Engineer: The target is a HigA family addiction module antitoxin from Propionibacteriaceae.

Target sequence: MTTLGATVAAPIHPGEILMEELLIPLGISQRRLSVATGLSLQEISELVHCKCRITSDLAHRLAAYFGTSDQFWFDLQDSYDLESAEAACLC

Starting minibinder: LRLRAFFIREARRLARRGMSRRQRRRQVRDLLNIAAMHYRAEVARARARGASRSELRAIRRRYRRFLRDVRDHAAREGDPDAVEIFDAALAAQ

In silico complex, binder last:
């Protein structure tokens, strides 16, 4: 892949990571996540459809459930923001 | 196995941000915890379908290969803290 856009893959939103790398492979439904974290189904739906940012509340609750630090989730958001800015500059 | 490519890319990208040693070690442990969850889920699914001991050992070998791959990447990037953490995880497996 070259620098002509092919090297800069589409930014990966934290919601895509949640769905594709955690919920699907671990067999966790959005309802199960909602019950376990106390997040509403609406909040989870917005996140997995990449319609919201990682807030402190989201990071804290997801970190507690998955056994990561909350910084993991903030770092995913930071990476998304940086990649989105880079993609916009190349357009 | 998109997870491997993601973990390596995120570790490299975040290391370039000038993170402290403590922050880098925390990131590596977060990635390791996620990988361990994937491994445990794969084992659980295999057991639910009646997997043989040989099949379970194959799952463990793939997990160890994943750990070695990310450890070798960390070594090439000059991240001895990550190498130490992944080596400890390999020794525990």
């Amino acid at each position: 892949m070259t620098t002509l856009g092919a090297t800069v893959a589409a930014p990966i939103h934290p919601g895509e990571i949640l769905m594709e790398e955690l919920l699907i492979p671990l067999g966790i439904s959005q309802r199960r996540l909602s019950v376990a974290t106390g997040l509403s189904l609406q909040e989870i739906s917005e996140l997995v459809h990449c319609k919201c940012r990682i807030t402190s509340d989201l990071a804290h609750r997801l970190a507690a459930y998955f056994g990561t630090s909350d910084q993991f989730w903030f770092d995913l958001q930071d990476s998304y923001d940086l990649e989105s800015a880079e993609a916009a500059c190349l357009c | 196995l998109r997870l491997r490519a993601f973990f390596i890319r995120e570790a490299r990208r975040l290391a370039r941000r000038g993170m402290s040693r403590r922050q880098r070690r925390r990131q590596v442990r977060d990635l390791l915890n996620i990988a361990a969850m994937h491994y445990r889920a794969e084992v659980a699914r295999a057991r639910a379908r009646g997997a043989s001991r040989s099949e379970l050992r194959a799952i463990r070998r793939r997990y160890r290969r994943f750990l070695r791959d990310v450890r070798d990447h960390a070594a090439r990037e000059g991240d001895p803290d990550a190498v130490e953490i992944f080596d400890a995880a390999l020794a525990a497996q």

All structures and binding outcomes here are computed rather than measured.

In the first trial, binder Arg9 starts out in a salt bridge with target Glu83. What's the likely effect of Arg9Glu?

Analyst: Likely no real change. Glu9 finds no steady partner, which suggests the bridge is dispensable. The starting design remains the current lead.

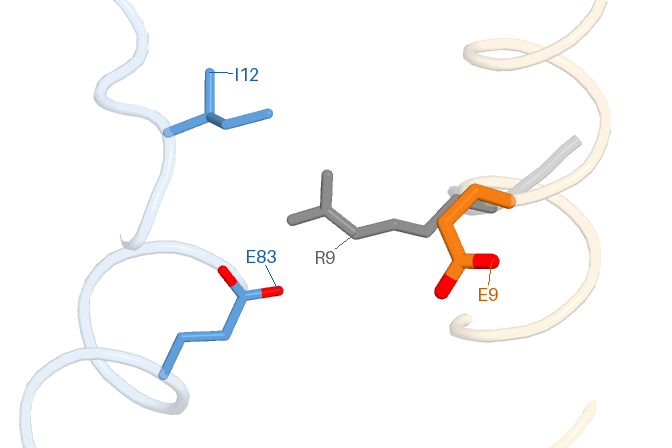
Arg9Glu, with the old side chain in gray, the new one in orange, and target Ile12 and Glu83 in blue. Here and below, any dashes link polar atoms that lie close in one sampled model; a bond that most other predictions lack is treated as absent in the text.

Engineer: Binder Arg2 pairs with target Glu21. Should the Arg2Asn variant bind worse than the current lead?

Analyst: No, it is predicted to bind about the same, so Arg2 stays. Asn2 makes no lasting contact, so that lone salt bridge seems to add little.

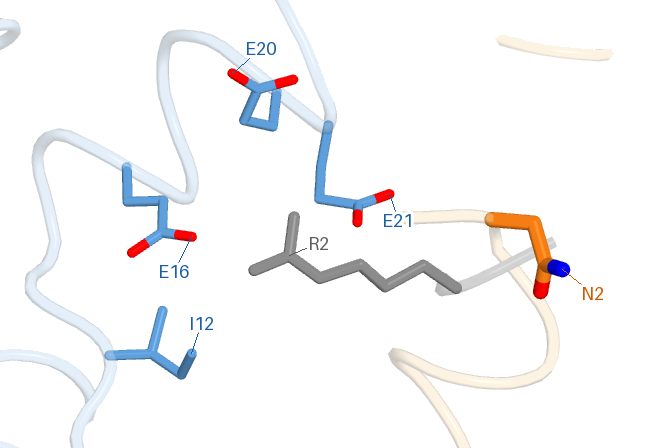
Arg2Asn, with target Glu16, Glu20 and Glu21.

Engineer: Binder Met37 rests against target Leu26 and Phe66. Would you classify binding with Met37Leu as increased, decreased or unchanged?

Analyst: Increased, by prediction, and the substitution is carried forward. Leu37 meets the same two residues, and its branched, less flexible side chain may fit this hydrophobic patch more snugly.

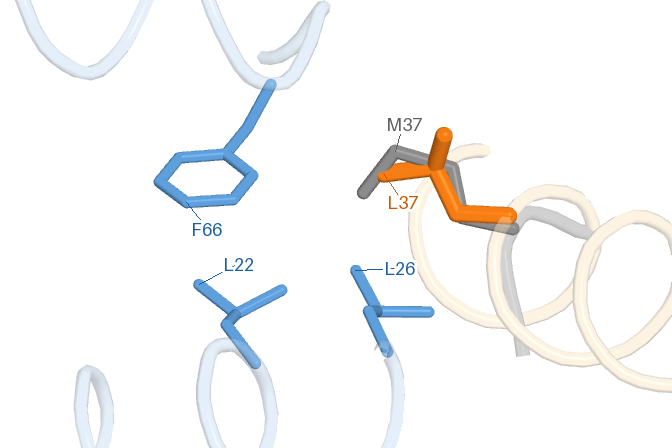
Met37Leu, with target Leu22, Leu26 and Phe66.

Engineer: Binder Gln27 only grazes target Asp75. What is Gln27Asn likely to do?

Analyst: Likely very little, and it is not kept. Asn27 brushes target Phe72, while binder Arg17 trades its bridge to target Asp75 for contact with Leu82. Neither amide appears to engage much surface.

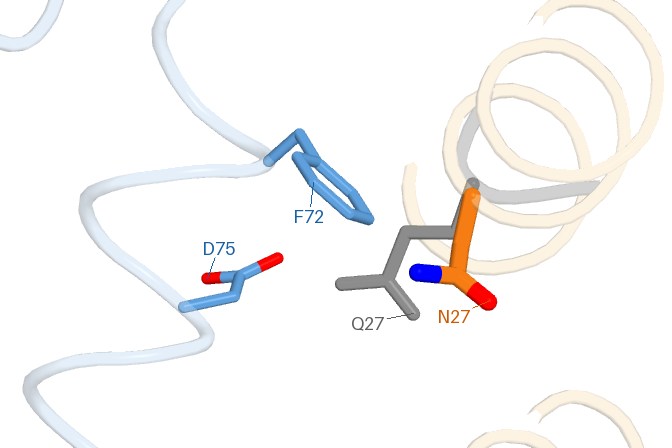
Gln27Asn, with target Phe72 and Asp75.

Engineer: That leaves binder Gln27 at the fringe of target Asp75. Should Gln27Phe weaken binding?

Analyst: No, it is predicted to bind better and becomes the current lead. Phe27 lies against target Phe72, and the ring plausibly buries nonpolar surface that the amides leave open. Binder Phe6 loses that same partner, while binder Arg9 gains a bridge to target Glu21 and binder Arg13 reaches target Ile12.

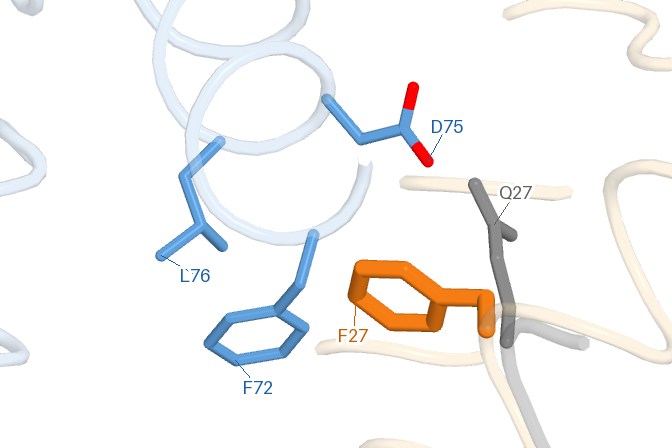
Gln27Phe, with target Phe72, Asp75 and Leu76.

Engineer: Binder Arg2 now bridges target Glu20 and Glu21 and hydrogen-bonds to the Glu20 backbone. How would you classify Arg2Ser?

Analyst: Predicted binding is decreased, so Arg2 stays. Ser2 hardly reaches Glu21, and binder Arg9, Arg13 and Arg16 each lose a polar contact. Arg2 is more engaged than when asparagine replaces it in the starting design, which may explain why its removal now matters.

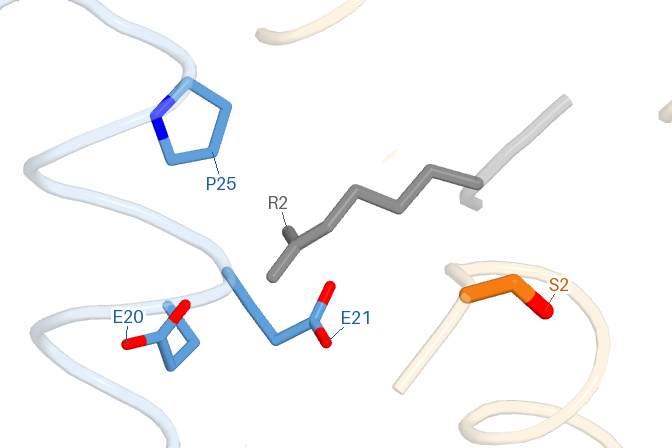
Arg2Ser, with target Glu20, Glu21 and Pro25.

Engineer: Binder Leu37 sits against target Leu26 and Phe66. What's the likely effect of Leu37Ile?

Analyst: Likely no real change, and leucine is retained. Ile37 keeps both contacts, though binder Arg45 loses its hydrogen bond to the backbone of target Pro25. The patch apparently accepts either branched shape.

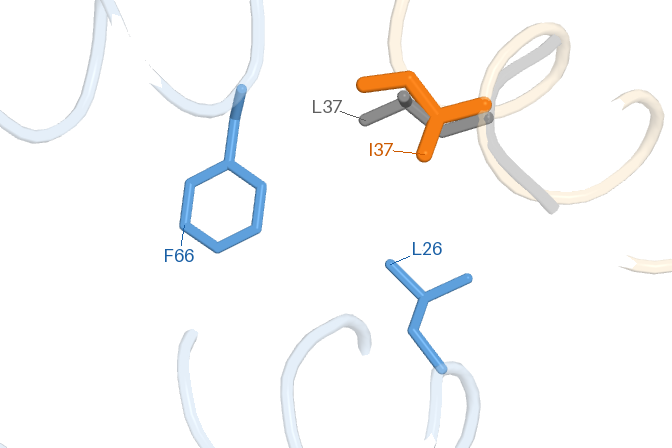
Leu37Ile, with target Leu26 and Phe66.

Engineer: Binder Arg17 bridges target Asp75 and Asp78, bonds to the Asp75 backbone and touches Ser79. Should Arg17Gly bind worse?

Analyst: Yes, it is predicted to be worse than the current lead and is dropped. Gly17 only skims target Leu82. Losing the charge pairing is the probable cause, and glycine may also loosen the binder's first helix.

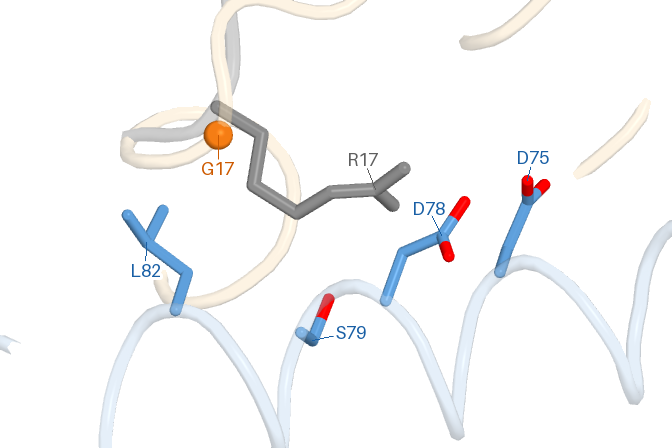
Arg17Gly, with target Asp75, Asp78, Ser79 and Leu82.

Engineer: Binder Arg13 lies along target Ile12, Ser79 and Glu83, bonding to the Ile12 backbone and bridging Glu83. Does Arg13Phe increase binding, decrease it or leave it unchanged?

Analyst: It decreases modelled binding and is set aside. Phe13 touches only Glu83, and neighbouring salt bridges rearrange. The ring offers neither a charge nor a hydrogen-bond donor, which this site seems to favor.

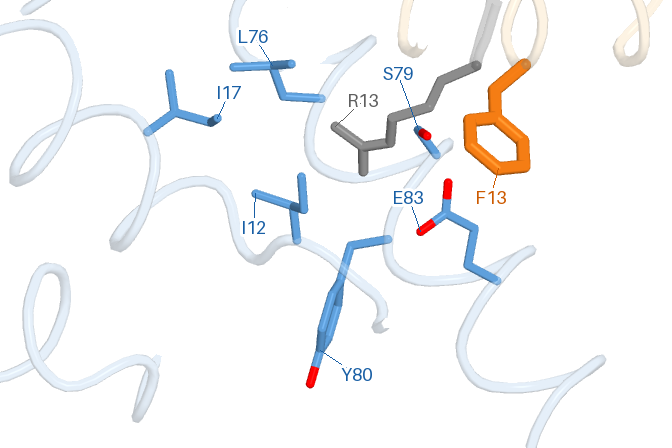
Arg13Phe, with target Ile12, Ser79, Tyr80 and Glu83.

Engineer: Binder Asn33 hydrogen-bonds to the backbone of target Gly67. What would you expect from Asn33Leu?

Analyst: Likely a loss in binding, so the current lead stands. Leu33 leans on target Gly67 and Thr68 without that bond, and some contacts elsewhere drop away. Covering a polar backbone without giving it a partner is probably costly.

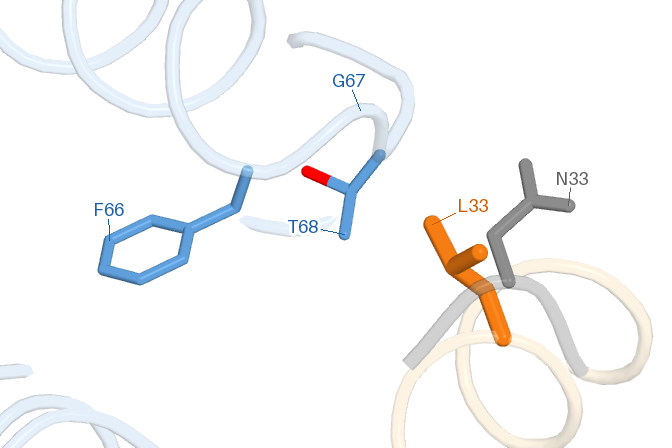
Asn33Leu, with target Phe66, Gly67 and Thr68.

Engineer: Binder Arg2 still holds target Glu20 and Glu21. Should the Arg2Val variant bind less well?

Analyst: Yes, weaker binding is predicted, and it is not kept. Val2 makes only glancing contact with Glu21. Like serine, it is presumably too short, and lacks the charge, to engage both glutamates.

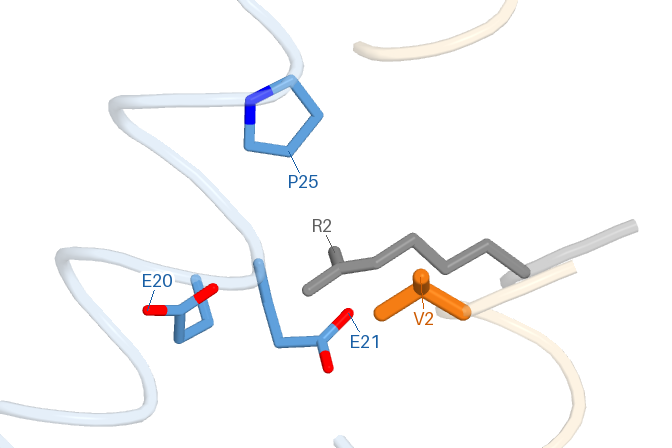
Arg2Val, with target Glu20, Glu21 and Pro25.

Engineer: Binder Ile34 nestles among target Leu22, Thr68 and Phe72. How would you classify Ile34Trp?

Analyst: Predicted binding is greatly decreased, so Ile34 stays. No reliable bound arrangement emerges, leaving the new contacts unknown. A reasonable inference is that tryptophan is too bulky for this space.

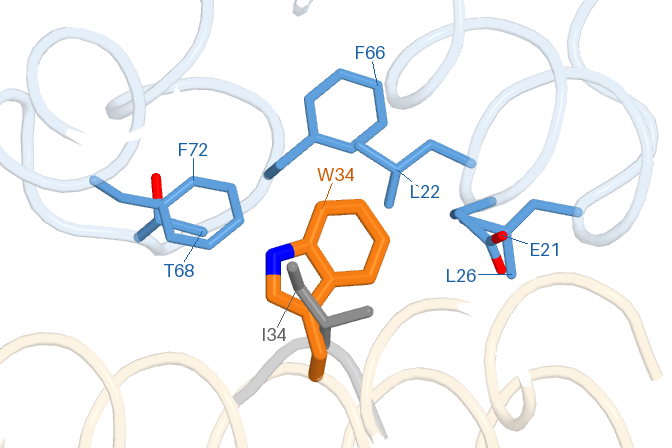
Ile34Trp laid onto the earlier design's pose, with target Leu22, Thr68 and Phe72.

Engineer: Binder Asn33 still bonds to the backbone of target Gly67. What's the likely effect of Asn33Gln?

Analyst: Likely a gain in binding, making this the current lead. Gln33 hydrogen-bonds to the backbone of target Phe66 while resting on Gly67 and Thr68. The longer amide seems to combine the surface contact leucine offers with a backbone bond leucine cannot make.

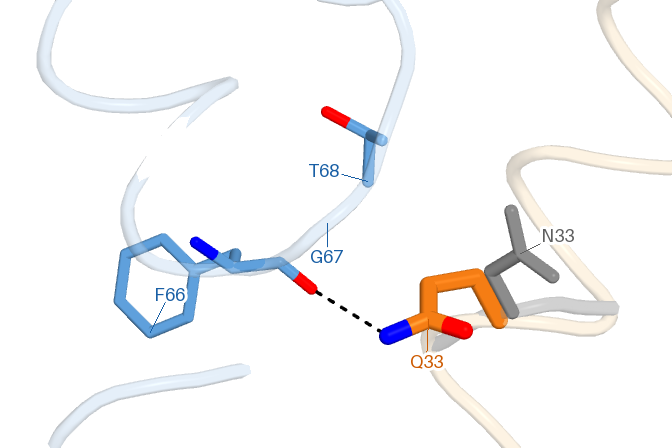
Asn33Gln, with target Phe66, Gly67 and Thr68.

Engineer: Binder Glu10 lightly brushes target Ile17 and Leu76. Should Glu10Tyr bind worse than the current lead?

Analyst: Yes, worse by prediction, so Glu10 remains. Tyr10 contacts target Asp75, Leu76 and Ser79 and bonds to the backbones of the first two. However, binder Arg13 loses target Ile12, and binder Arg17 loses target Ser79. Disturbing these neighbours may cost more than the ring adds.

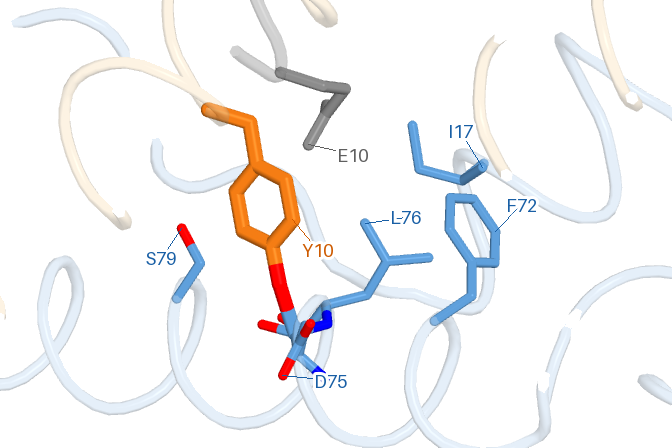
Glu10Tyr, with target Ile17, Asp75, Leu76 and Ser79.

Engineer: Binder Leu1, in the terminal loop, has no steady target contact. Is binding increased, decreased or unchanged with Leu1Met?

Analyst: Increased in the predictions, and the substitution is carried forward. Met1 has no regular partner either, so the contacts don't explain the gain.

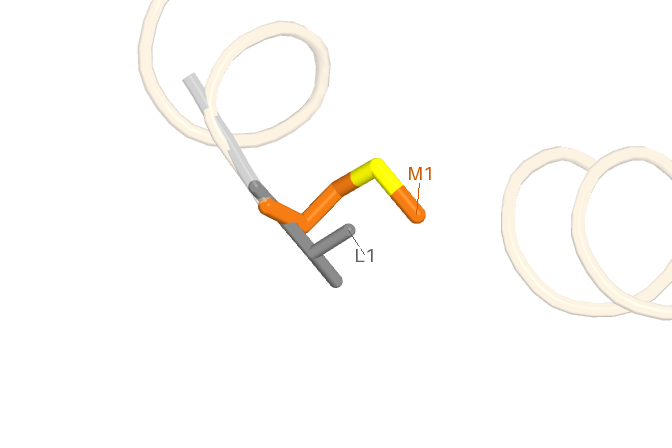
Leu1Met, with no target residue close enough to draw.

Engineer: Binder Phe27 now covers target Phe72, Asp75 and Leu76. What is Phe27Glu likely to do?

Analyst: A large loss in binding is expected, so Phe27 stays. Glu27 puts a negative charge near Asp75, the binder shifts, and its Arg13 loses target Ile12 and Ser79. Repulsion probably compounds the loss of the ring's hydrophobic contact.

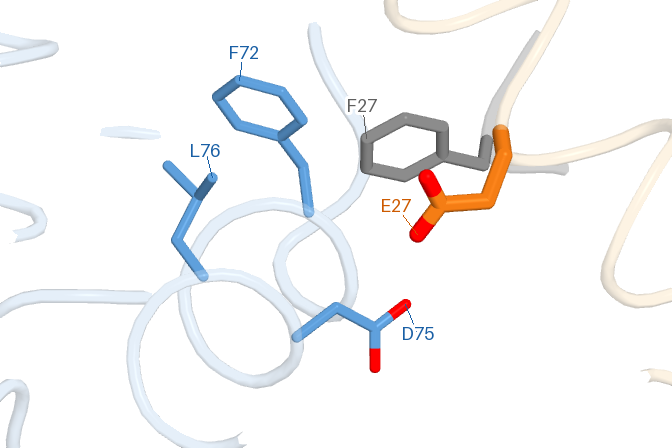
Phe27Glu, with target Phe72, Asp75 and Leu76.

Engineer: Binder Ala92, in the fourth helix, makes no consistent contact with the target. Should Ala92Arg bind worse?

Analyst: No, computed binding is about the same, and alanine is retained. Arg92 also finds no partner, presumably because it lies away from the interface.

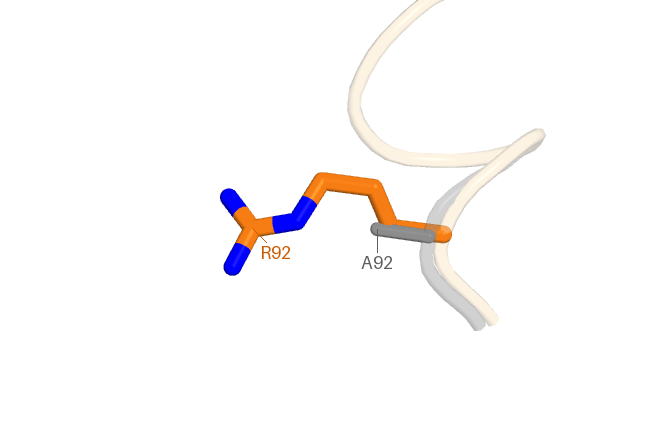
Ala92Arg, with no target residue near enough to show.

Engineer: Binder Ile34 now touches target Leu22 and Phe72. How would you classify Ile34Val?

Analyst: Unchanged, by prediction, so the current lead stands. Val34 reaches both residues, suggesting that this site tolerates a slightly smaller side chain far more readily than a much larger one.

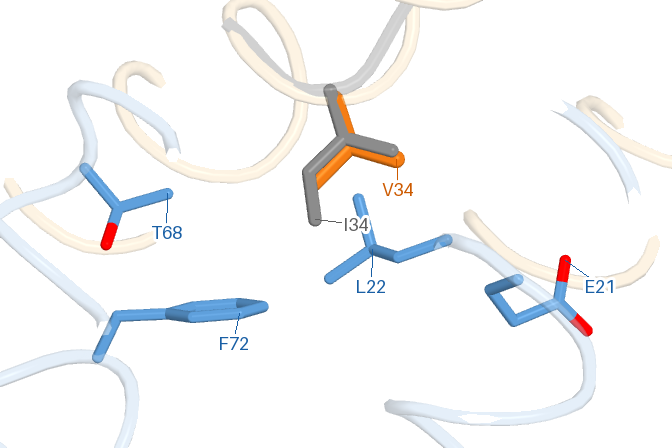
Ile34Val, with target Leu22, Thr68 and Phe72.

Engineer: Which design comes out best overall?

Analyst: The one carrying Leu1Met+Gln27Phe+Asn33Gln+Met37Leu. It is predicted to bind far better than the start, with a confidently modelled interface.

Its sequence is: MRLRAFFIREARRLARRGMSRRQRRRFVRDLLQIAALHYRAEVARARARGASRSELRAIRRRYRRFLRDVRDHAAREGDPDAVEIFDAALAAQ

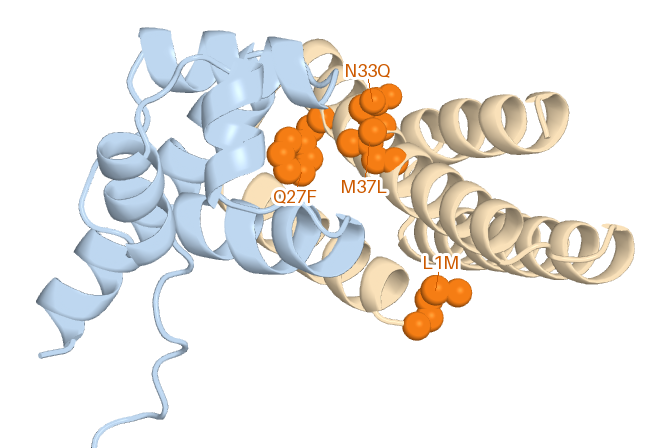
The final complex, with the target in pale blue, the binder in pale orange and the side chains that differ from the start as orange spheres.

Engineer: What does this target want from a binder?

Analyst: The predictions favor well-fitted hydrophobic side chains on the binder's second helix: phenylalanine at 27 against target Phe72 and Leu76, isoleucine or valine at 34 against target Leu22 and Phe72, and leucine or isoleucine at 37 against target Leu26 and Phe66. Position 33 does best with glutamine, which bonds to the target backbone. Binder Asp30, His38 and Arg45 also make backbone bonds, though no trial tests them directly.

On the first helix, they favor arginines facing the target's acidic residues: position 2 for Glu20 and Glu21, 13 for Glu83, and 17 for Asp75 and Asp78. Methionine at binder position 1 is preferred for no evident reason.

They argue against replacing those arginines once they are well engaged, or putting tyrosine at 10 or leucine at 33. The largest predicted losses come from a negative charge at 27 and a bulky ring at 34.